The target was a protein from the Bacteroidota containing a DUF3347 domain, and the sequence used may represent only that domain. The binding site lay mainly on loops near its C-terminus, bordered by a short stretch of strand and a helix. The binder was a nanobody of 124 residues. All structures were computed, and each gain or loss in binding reflects how a structure prediction model rated that mutant's interface, with nothing measured.

Target sequence: MKTIILIAVASISILACNSDDKQSQETSVTGTDTSQTEAQASPGVNSINPIKEVVSSYLNLKNALANDDGKAAALAGSAVQKAIANADTASFSADQKKMFAEVNEDAIEHAEHIAANATNIEHQREHFETLSKDLYDMVKAFGTSQTLYQTHCPMYNKNKGANWLSETKEVKNPYFGSKMLTCGEVKEQIN

Starting nanobody: QVQLQESGGGLVQAGGSLRLSCATSTHLFRLDFVAWFRQAPGKEREFVAVLSLIGGSADYANSVKNRFTISRDNAKNTVYLQMNSLKPEDTAVYYCAAKELSSDPTYSGGDVNWGQGTQVTVSS

Predicted structure:
């Protein structure tokens, strides 16, 4: 008779087996499933990354400065300040809490100065340089829900250079704006 | 406002060399930097190289490292771009850009002045 094989429907066992309570695949118990349920959750893939609003508001700020728009940059700076202050730290690992504690006060201070200086875009850009370093550190520690590009212009700040994060490979320089909009080169892609 | 004039472009075969010149209307010690950019047809202007005139350091785009060298001649108020091992993809209009040195040491802003450009064509 033919059909015997369909019983391989035992494949249904699949679900049971896939229940994974076994930490299939040894797996090994590298302590896999035990305590790392939330580590398994992959929040950066299907959940809200805890710094997503910080990154989104930072990108708005970057784009405002690239467009020479000090008023929009001030509004975006206020949004960055608020997003950092409202970040949900309850899900942070010990290392993430330590890193965040080291940079959040600095990042808030720089964002506050950007928000307070709508009519002095050069002053906003000075603070944006340091804020961008803090954002890079946050992104490396928490990951990102979107691809980002670390971009570098060698000529800003008396040729010391400066970095920024961008959502695109296209170079739109926030430090020079229209004076030298394409000054920069992508140095790193962050997924 | 500093005036810039590029020269030294032309047609060259792949593997060849050219030296571009950026003559400035002022002494180089009055400048913060001189940079080279290039623009191929249908593309945006892109960074090539920069020479800091304060500290003398240079930086290059990855696509030209080890093939291009930026240098200066203070007596002629000129910055050079030596381009070796040229490739067809180096074909572009090359522009120099410069920023004047600010008398305020804390000021990082200021205007960037551009030259008119010089054509470089690298044939295969």

Numbering runs sequentially along each chain rather than following an antibody scheme. Every residue named below with a number of 122 or higher belongs to the target, and all others to the binder.

At the outset, the nanobody's CDR1 and CDR2 loops met the target's Pro154, Met155 and Asn159, while CDR3 reached Lys158, Phe176 and Lys179. Framework residues covered Met155 and Met180 as well. This design was the first running best.

## Mutant 1: positions 33, 108 and 109

Isoleucine was put in place of Phe33, tryptophan in place of Ser108 and arginine in place of Gly109. Phe33, in CDR1, had rested against the target's Met155, Asn159 and Met180. In CDR3, Ser108 had only grazed Glu126, Tyr156 and Asn157, and Gly109 had grazed Glu122.

The mutant ranked far lower, and the model could not place it reliably. Either the loss of the ring or the added bulk in CDR3 could have been responsible.

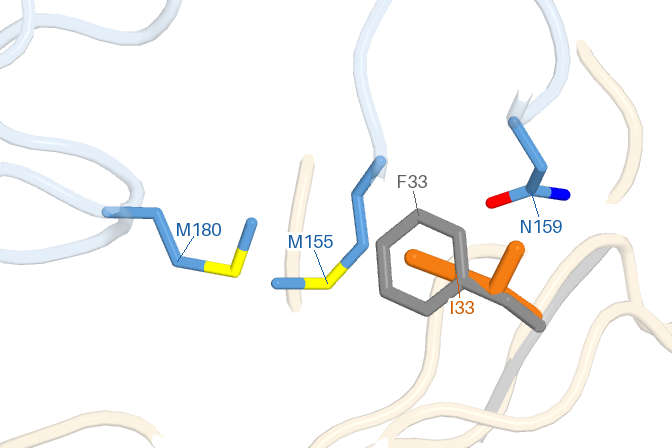
Isoleucine in place of Phe33, overlaid on the earlier pose near Met155, Asn159 and Met180, with the old side chain gray, the new one orange and target residues blue. Dashes in these pictures mark polar contacts in a single prediction; some don't hold up in repeat predictions, and the text doesn't count them.

## Mutant 2: positions 50, 108 and 112

This mutant had isoleucine in place of both Val50 and Val112, and aspartate in place of the lightly engaged Ser108. Val50, in CDR2, had lain against the target's Pro154 and Met155, and Val112, in CDR3, against Phe176, Lys179 and Met180.

Predicted affinity was much lower, and no dependable pose emerged. The larger side chains may have crowded snug sites, or the aspartate may have been repelled by the target's Glu126.

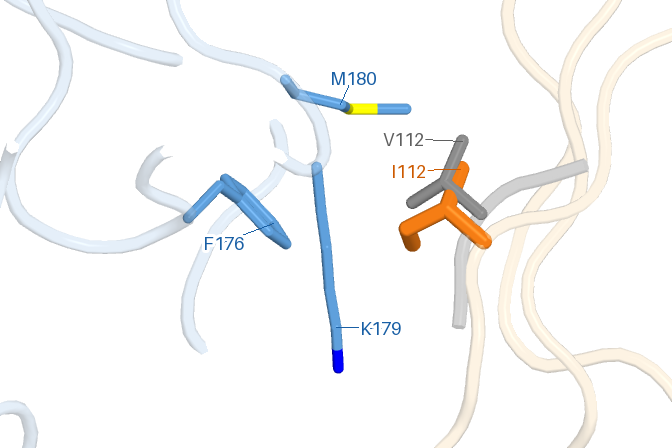
Isoleucine in place of Val112, with the target's Phe176, Lys179 and Met180.

## Mutant 3: position 52

The only change was leucine in place of Ser52, a CDR2 residue that had touched the target's Asn159 and formed a hydrogen bond with it.

The change was predicted to diminish binding greatly, leaving the complex uncertain. Leucine has no hydroxyl, and in this sequence context its extra nonpolar surface apparently did not make up for the bond.

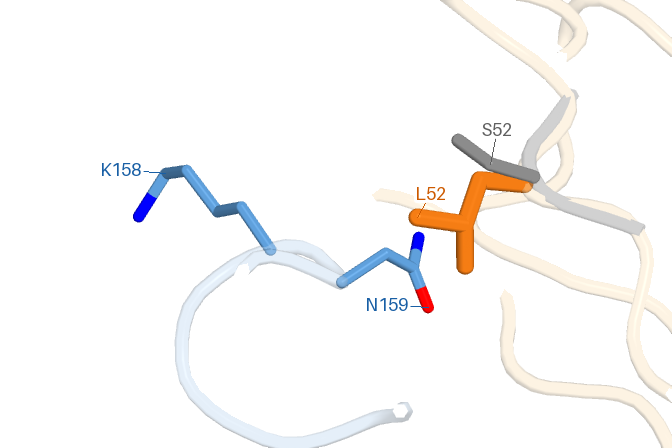
Leucine in place of Ser52, overlaid on the earlier pose near the target's Lys158 and Asn159.

## Mutant 4: positions 33, 59 and 112

Leucine went in place of Phe33, glycine in place of Asp59 and alanine in place of Val112. Asp59, in CDR2, had leaned on the target's Pro154, and the other two had shared Met180.

By the model, this mutant was far less likely to bind and had no clear pose. All three side chains shrank, so lost packing was a plausible cause.

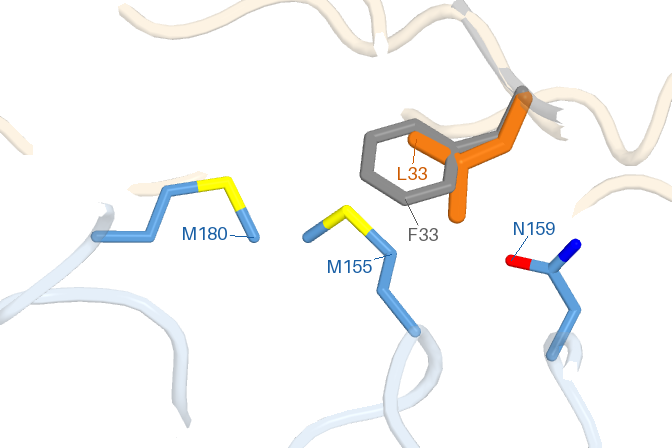
Leucine in place of Phe33, overlaid on the earlier pose near the target's Met155, Asn159 and Met180.

## Mutant 5: position 107

Glutamate was tried in place of Tyr107, a CDR3 residue that had made a backbone hydrogen bond to the target's Lys158.

The ranking was essentially unchanged, and the starting design remained the running best. The bond disappeared and Glu107 sat near the like-charged Glu122 of the target. That neither carried a noticeable cost suggested that this position contributed little.

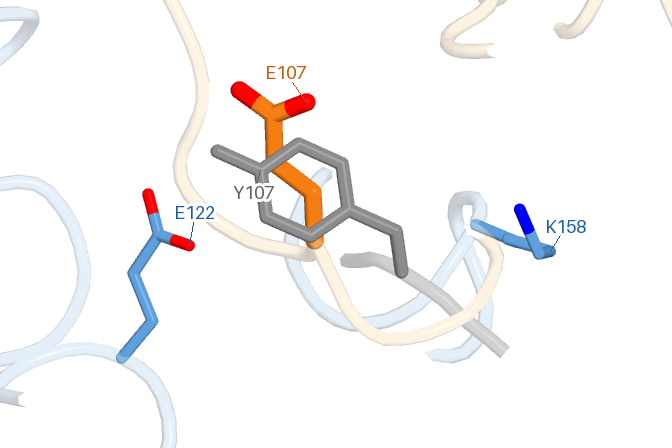
Glutamate in place of Tyr107, with the target's Glu122 and Lys158.

## Mutant 6: positions 32, 106 and 107

Tyrosine in place of Asp32 was combined with phenylalanine in place of Thr106 and glutamate in place of Tyr107. Asp32, in CDR1, had held the target's Asn159 through both backbone and side-chain hydrogen bonds. Thr106 had just brushed Glu126, and Tyr107 had bonded to Lys158.

The combination was predicted to boost binding and became the running best, carrying all three changes forward. Tyr32 kept the backbone bond to Asn159 and added packing against Lys158, whose long hydrocarbon stem suits an aromatic ring. Phe106 still only brushed Glu126, Glu107 made no lasting contact, and the binder's Gly110 lost its backbone bond to Lys179. The contacts pointed toward Tyr32, although its effect was not isolated.

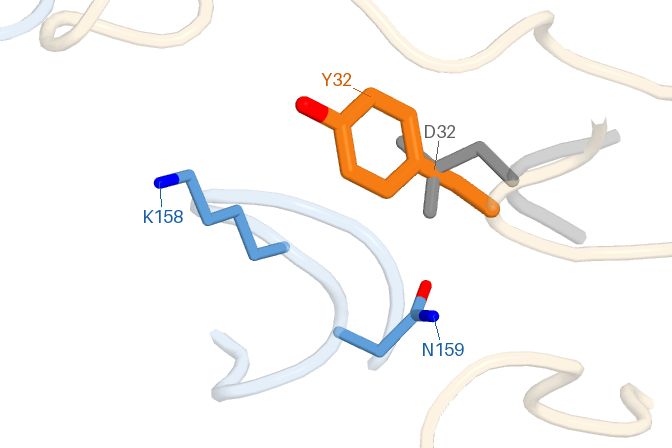
Tyrosine in place of Asp32, with the target's Lys158 and Asn159.

## Mutant 7: position 111

Asparagine was placed alone at CDR3's Asp111, which had formed a salt bridge with the target's Lys179.

Predicted affinity fell steeply, and the pose became unreliable. Asparagine is close to aspartate in size but is neutral, so the charge probably mattered, either for attracting the lysine or for shaping the loop.

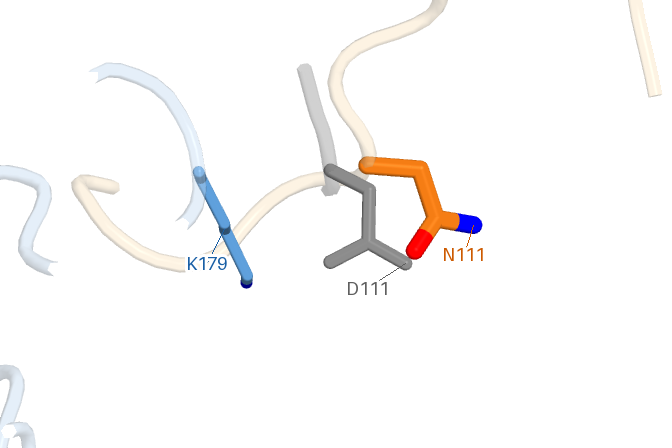
Asparagine in place of Asp111, with the target's Lys179.

## Mutant 8: position 52

Leucine was introduced in place of Ser52, now alongside Tyr32, Phe106 and Glu107. The serine had still been touching and hydrogen bonding to the target's Asn159.

This mutant ranked far higher and took over as the running best. Leu52 lay against Asn159, the binder's Ile54 gained a backbone hydrogen bond to that residue, and Gly110 recovered its bond to Lys179. Val50 lost contact with Pro154. A small shift in the fit seemed to have traded serine's bond for backbone bonds. The contrast with mutant 3 showed that one change can have opposite effects in different backgrounds.

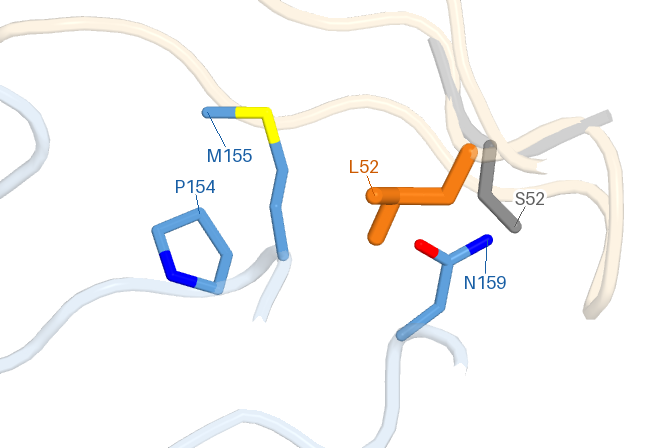
Leucine in place of Ser52, with the old binder overlaid on the new pose near the target's Pro154, Met155 and Asn159.

## Mutant 9: positions 32, 33 and 109

Phenylalanine stood in place of both Tyr32 and Gly109, and tyrosine in place of Phe33. Tyr32 had engaged the target's Lys158 and Asn159, Phe33 had covered Met155 and Met180, and Gly109 had made a backbone hydrogen bond to Glu122.

The model found this mutant much less likely to bind and gave it no trustworthy pose. A hydroxyl may have been unwelcome beside the methionines, or the loop may have needed glycine's flexibility.

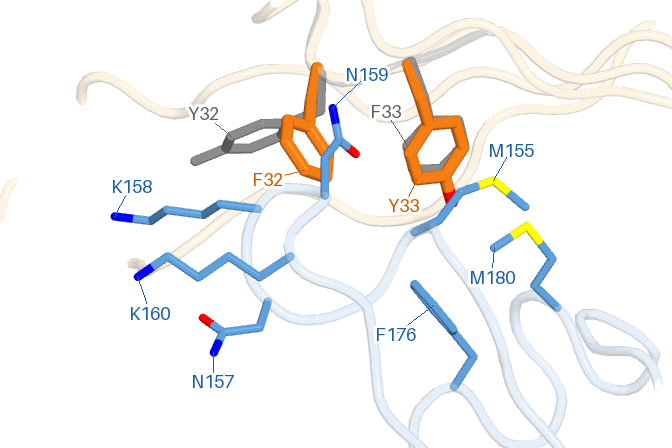
Phenylalanine in place of Tyr32 and tyrosine in place of Phe33, overlaid on the earlier pose near the target's Met155, Lys158, Asn159 and Met180.

## Mutant 10: positions 33, 106 and 108

The changes were methionine in place of both Phe33 and Phe106, and aspartate in place of Ser108. Phe33 had sat on the target's two methionines, Phe106 had skimmed Glu126 and Lys158, and Ser108 had settled against Tyr156.

A large drop in predicted affinity followed, with no settled pose. Two rigid rings were lost and a charge was added near target glutamates, and these effects could not be separated.

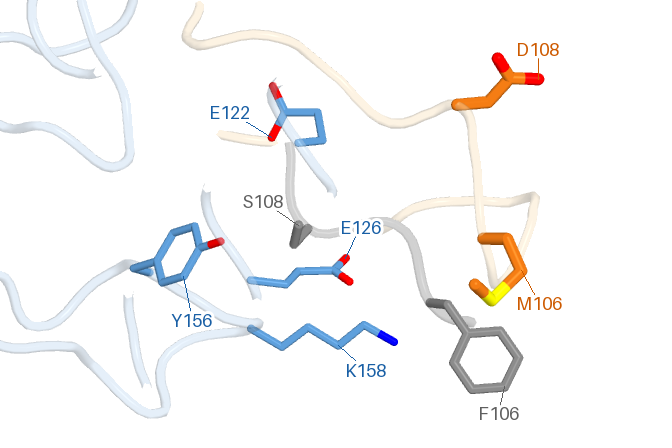
Aspartate in place of Ser108 and methionine in place of Phe106, overlaid on the earlier pose near the target's Glu122, Glu126, Tyr156 and Lys158.

## Mutant 11: positions 32, 105 and 106

Aspartate returned in place of Tyr32, with threonine in place of Pro105 and leucine in place of Phe106. All three old residues had met the target's Lys158: Tyr32 by packing, Pro105 by a backbone hydrogen bond and Phe106 only faintly.

The mutant ranked much lower. Asp32 again made both its bonds to Asn159, but Thr105 had no stable contact and Leu106 merely grazed Lys158. Ile54 lost its bond to Asn159, while Val50 and Asp59 moved onto Pro154. The weakened hold on Lys158 and Asn159 probably outweighed those gains.

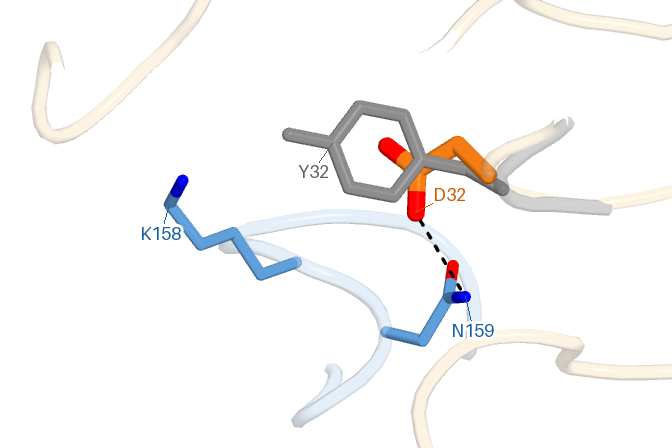
Aspartate in place of Tyr32, with the target's Lys158 and Asn159.

## Mutant 12: positions 53, 59 and 110

Here threonine was in place of Leu53, tyrosine in place of Asp59 and tryptophan in place of Gly110. Leu53 and Asp59 had made only marginal contact with the target's Asn159 and Pro154, respectively, whereas Gly110 had bonded through its backbone to Lys179.

These changes were predicted to diminish binding sharply, and the binder's position was left in doubt. Tryptophan may have distorted the loop at the glycine, though the other changes could also have contributed.

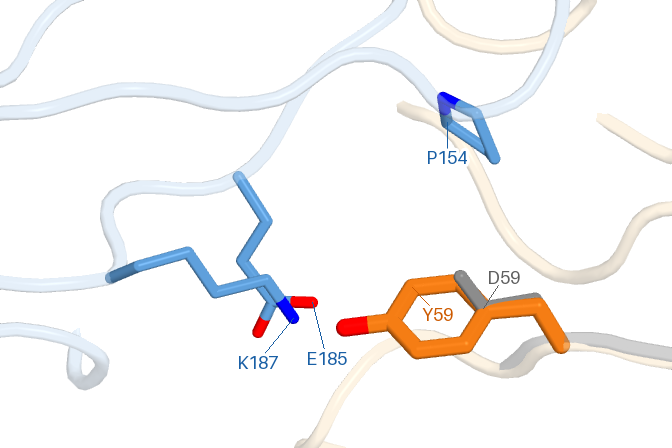
Tyrosine in place of Asp59, overlaid on the earlier pose near the target's Pro154, Glu185 and Lys187.

## Mutant 13: position 33

Methionine in place of Phe33 was tested by itself. The ring had rested on the target's Met155 and Met180.

Predicted affinity was far lower, with no convincing pose. Methionine is also hydrophobic, so the site probably required the size and shape of the phenyl ring, which packs well against methionine sulfur. This change alone could have accounted for the result of mutant 10.

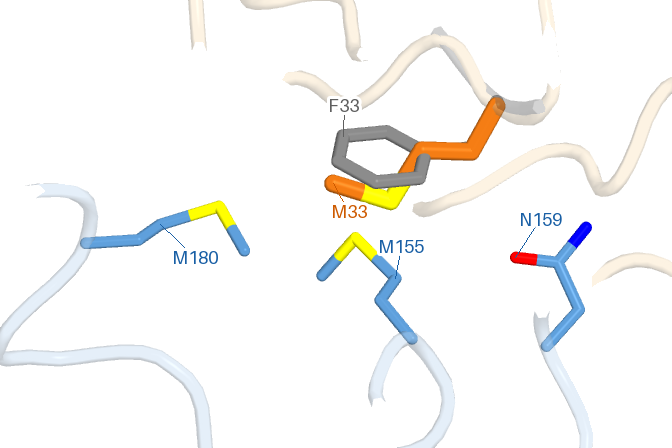
Methionine in place of Phe33, overlaid on the earlier pose near the target's Met155, Asn159 and Met180.

## Mutant 14: position 52

Valine was put in place of Leu52, which had lain against the target's Asn159.

Binding became far less likely, by the model, and no firm pose was found. Valine is shorter and branches next to the backbone, so it may have offered neither leucine's fit nor serine's hydrogen bond.

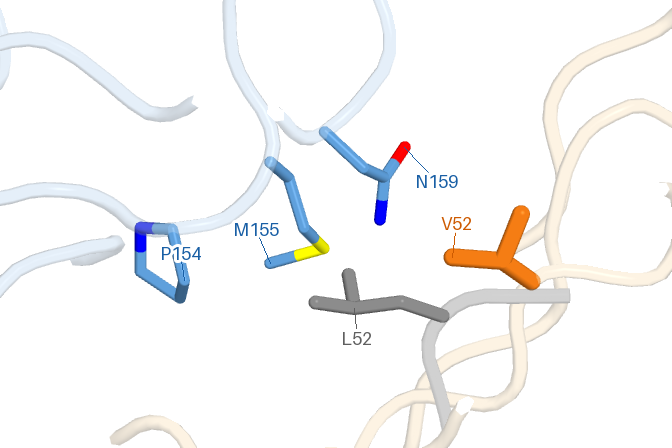
Valine in place of Leu52, with the target's Pro154, Met155 and Asn159.

## Mutant 15: positions 32, 33 and 106

This mutant carried leucine in place of Tyr32, arginine in place of Phe33 and methionine in place of Phe106. The old residues had engaged, in turn, the target's Lys158 and Asn159, its Met155 and Met180, and the fringes of Glu126 and Lys158.

It ranked far lower and could not be docked with confidence. Three rings were gone, and a positive charge against the methionines was a likely further penalty.

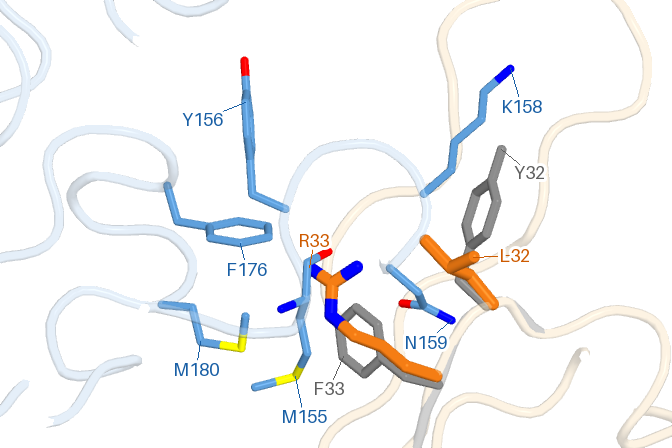
Arginine in place of Phe33 and leucine in place of Tyr32, overlaid on the earlier pose near the target's Met155, Lys158, Asn159 and Met180.

## Mutant 16: positions 53, 54 and 111

Valine went in place of both Leu53 and Ile54, and leucine in place of Asp111. Leu53 had skimmed the target's Asn159, Ile54 had bonded to it through the backbone, and Asp111 by now only just reached Lys179.

The model predicted much lower affinity and an uncertain pose. Removing the charge at 111 echoed mutant 7, but with so slight a contact there, altered loop shape in CDR3 or CDR2 was also plausible.

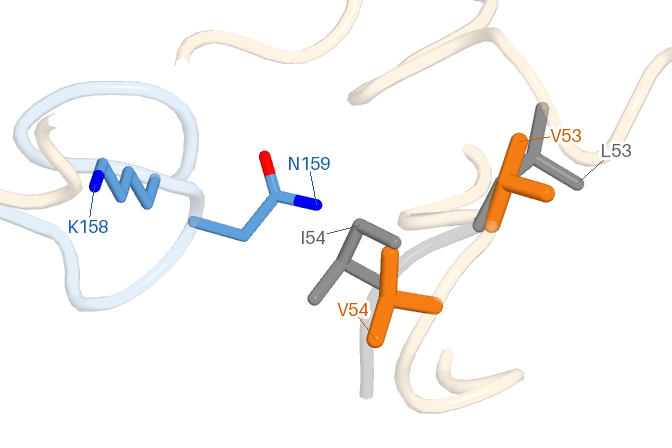
Valine in place of Ile54 and Leu53, overlaid on the earlier pose near the target's Lys158 and Asn159.

## Mutant 17: position 52

Isoleucine was tried in place of its isomer Leu52, which had packed against the target's Asn159.

The change was predicted to diminish binding greatly. Ile52 still touched Asn159, but Tyr32 and Ile54 both lost their backbone bonds to it, while the binder's Phe47, Val50 and Asp59 gained contact with Pro154. Like valine, isoleucine branches near the backbone, which may have pushed the loops out of register.

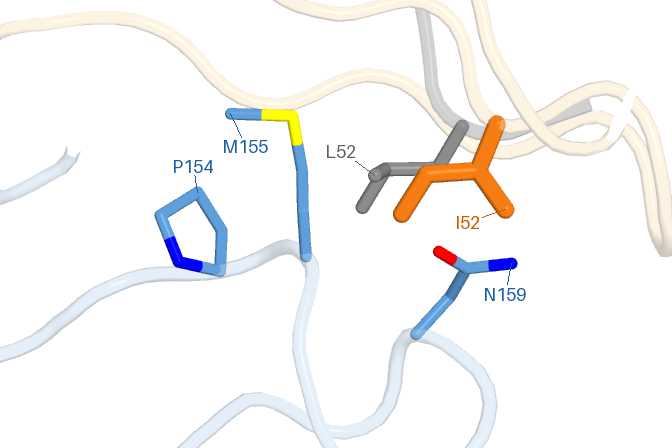
Isoleucine in place of Leu52, with the target's Pro154, Met155 and Asn159.

## The overall best design

Mutant 8 was the best design, with Tyr32, Leu52, Phe106 and Glu107 as its changes. It ranked far higher than the starting nanobody, and its interface was predicted with confidence.

Final nanobody: QVQLQESGGGLVQAGGSLRLSCATSTHLFRLYFVAWFRQAPGKEREFVAVLLLIGGSADYANSVKNRFTISRDNAKNTVYLQMNSLKPEDTAVYYCAAKELSSDPFESGGDVNWGQGTQVTVSS

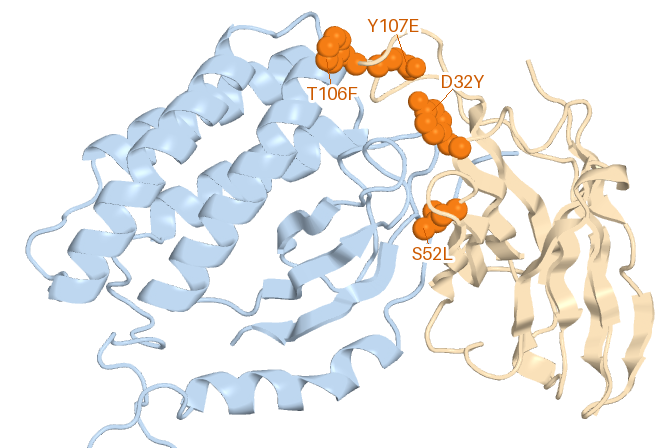
The whole final complex, with the target pale blue, the binder pale orange and the side chains that differ from the start as orange spheres.

## What the predictions favored

The modelled interface centered on nonpolar cover for the target's Met155 and Met180, supplied by the binder's Phe33, Ala35, Phe37, Phe47, Val50 and Trp114, with Val112 on neighboring Phe176. Phenylalanine was favored at 33: every mutant that replaced it ranked far lower, although only methionine was tested alone.

Around the target's Lys158 and Asn159, the predictions favored tyrosine at 32 and leucine at 52, with backbone hydrogen bonds from positions 32, 54 and 105. Leucine helped only once Tyr32, Phe106 and Glu107 were present. In CDR3, they favored aspartate at 111 and, less certainly, the small Ser108, Gly109 and Gly110 facing Tyr156, Glu122 and Lys179. Position 107 tolerated either tyrosine or glutamate. The framework's Glu44, Arg45 and Asn62 made polar contacts with the target's Lys172, Thr182 and Glu185 but were never varied.

The changes to avoid, by these predictions, were loss of the phenyl ring at 33, valine or isoleucine at 52, a neutral residue at 111 and, probably, bulk at the CDR3 glycines. Extra contact with the target's Pro154 did not appear to compensate for lost backbone bonds to Asn159.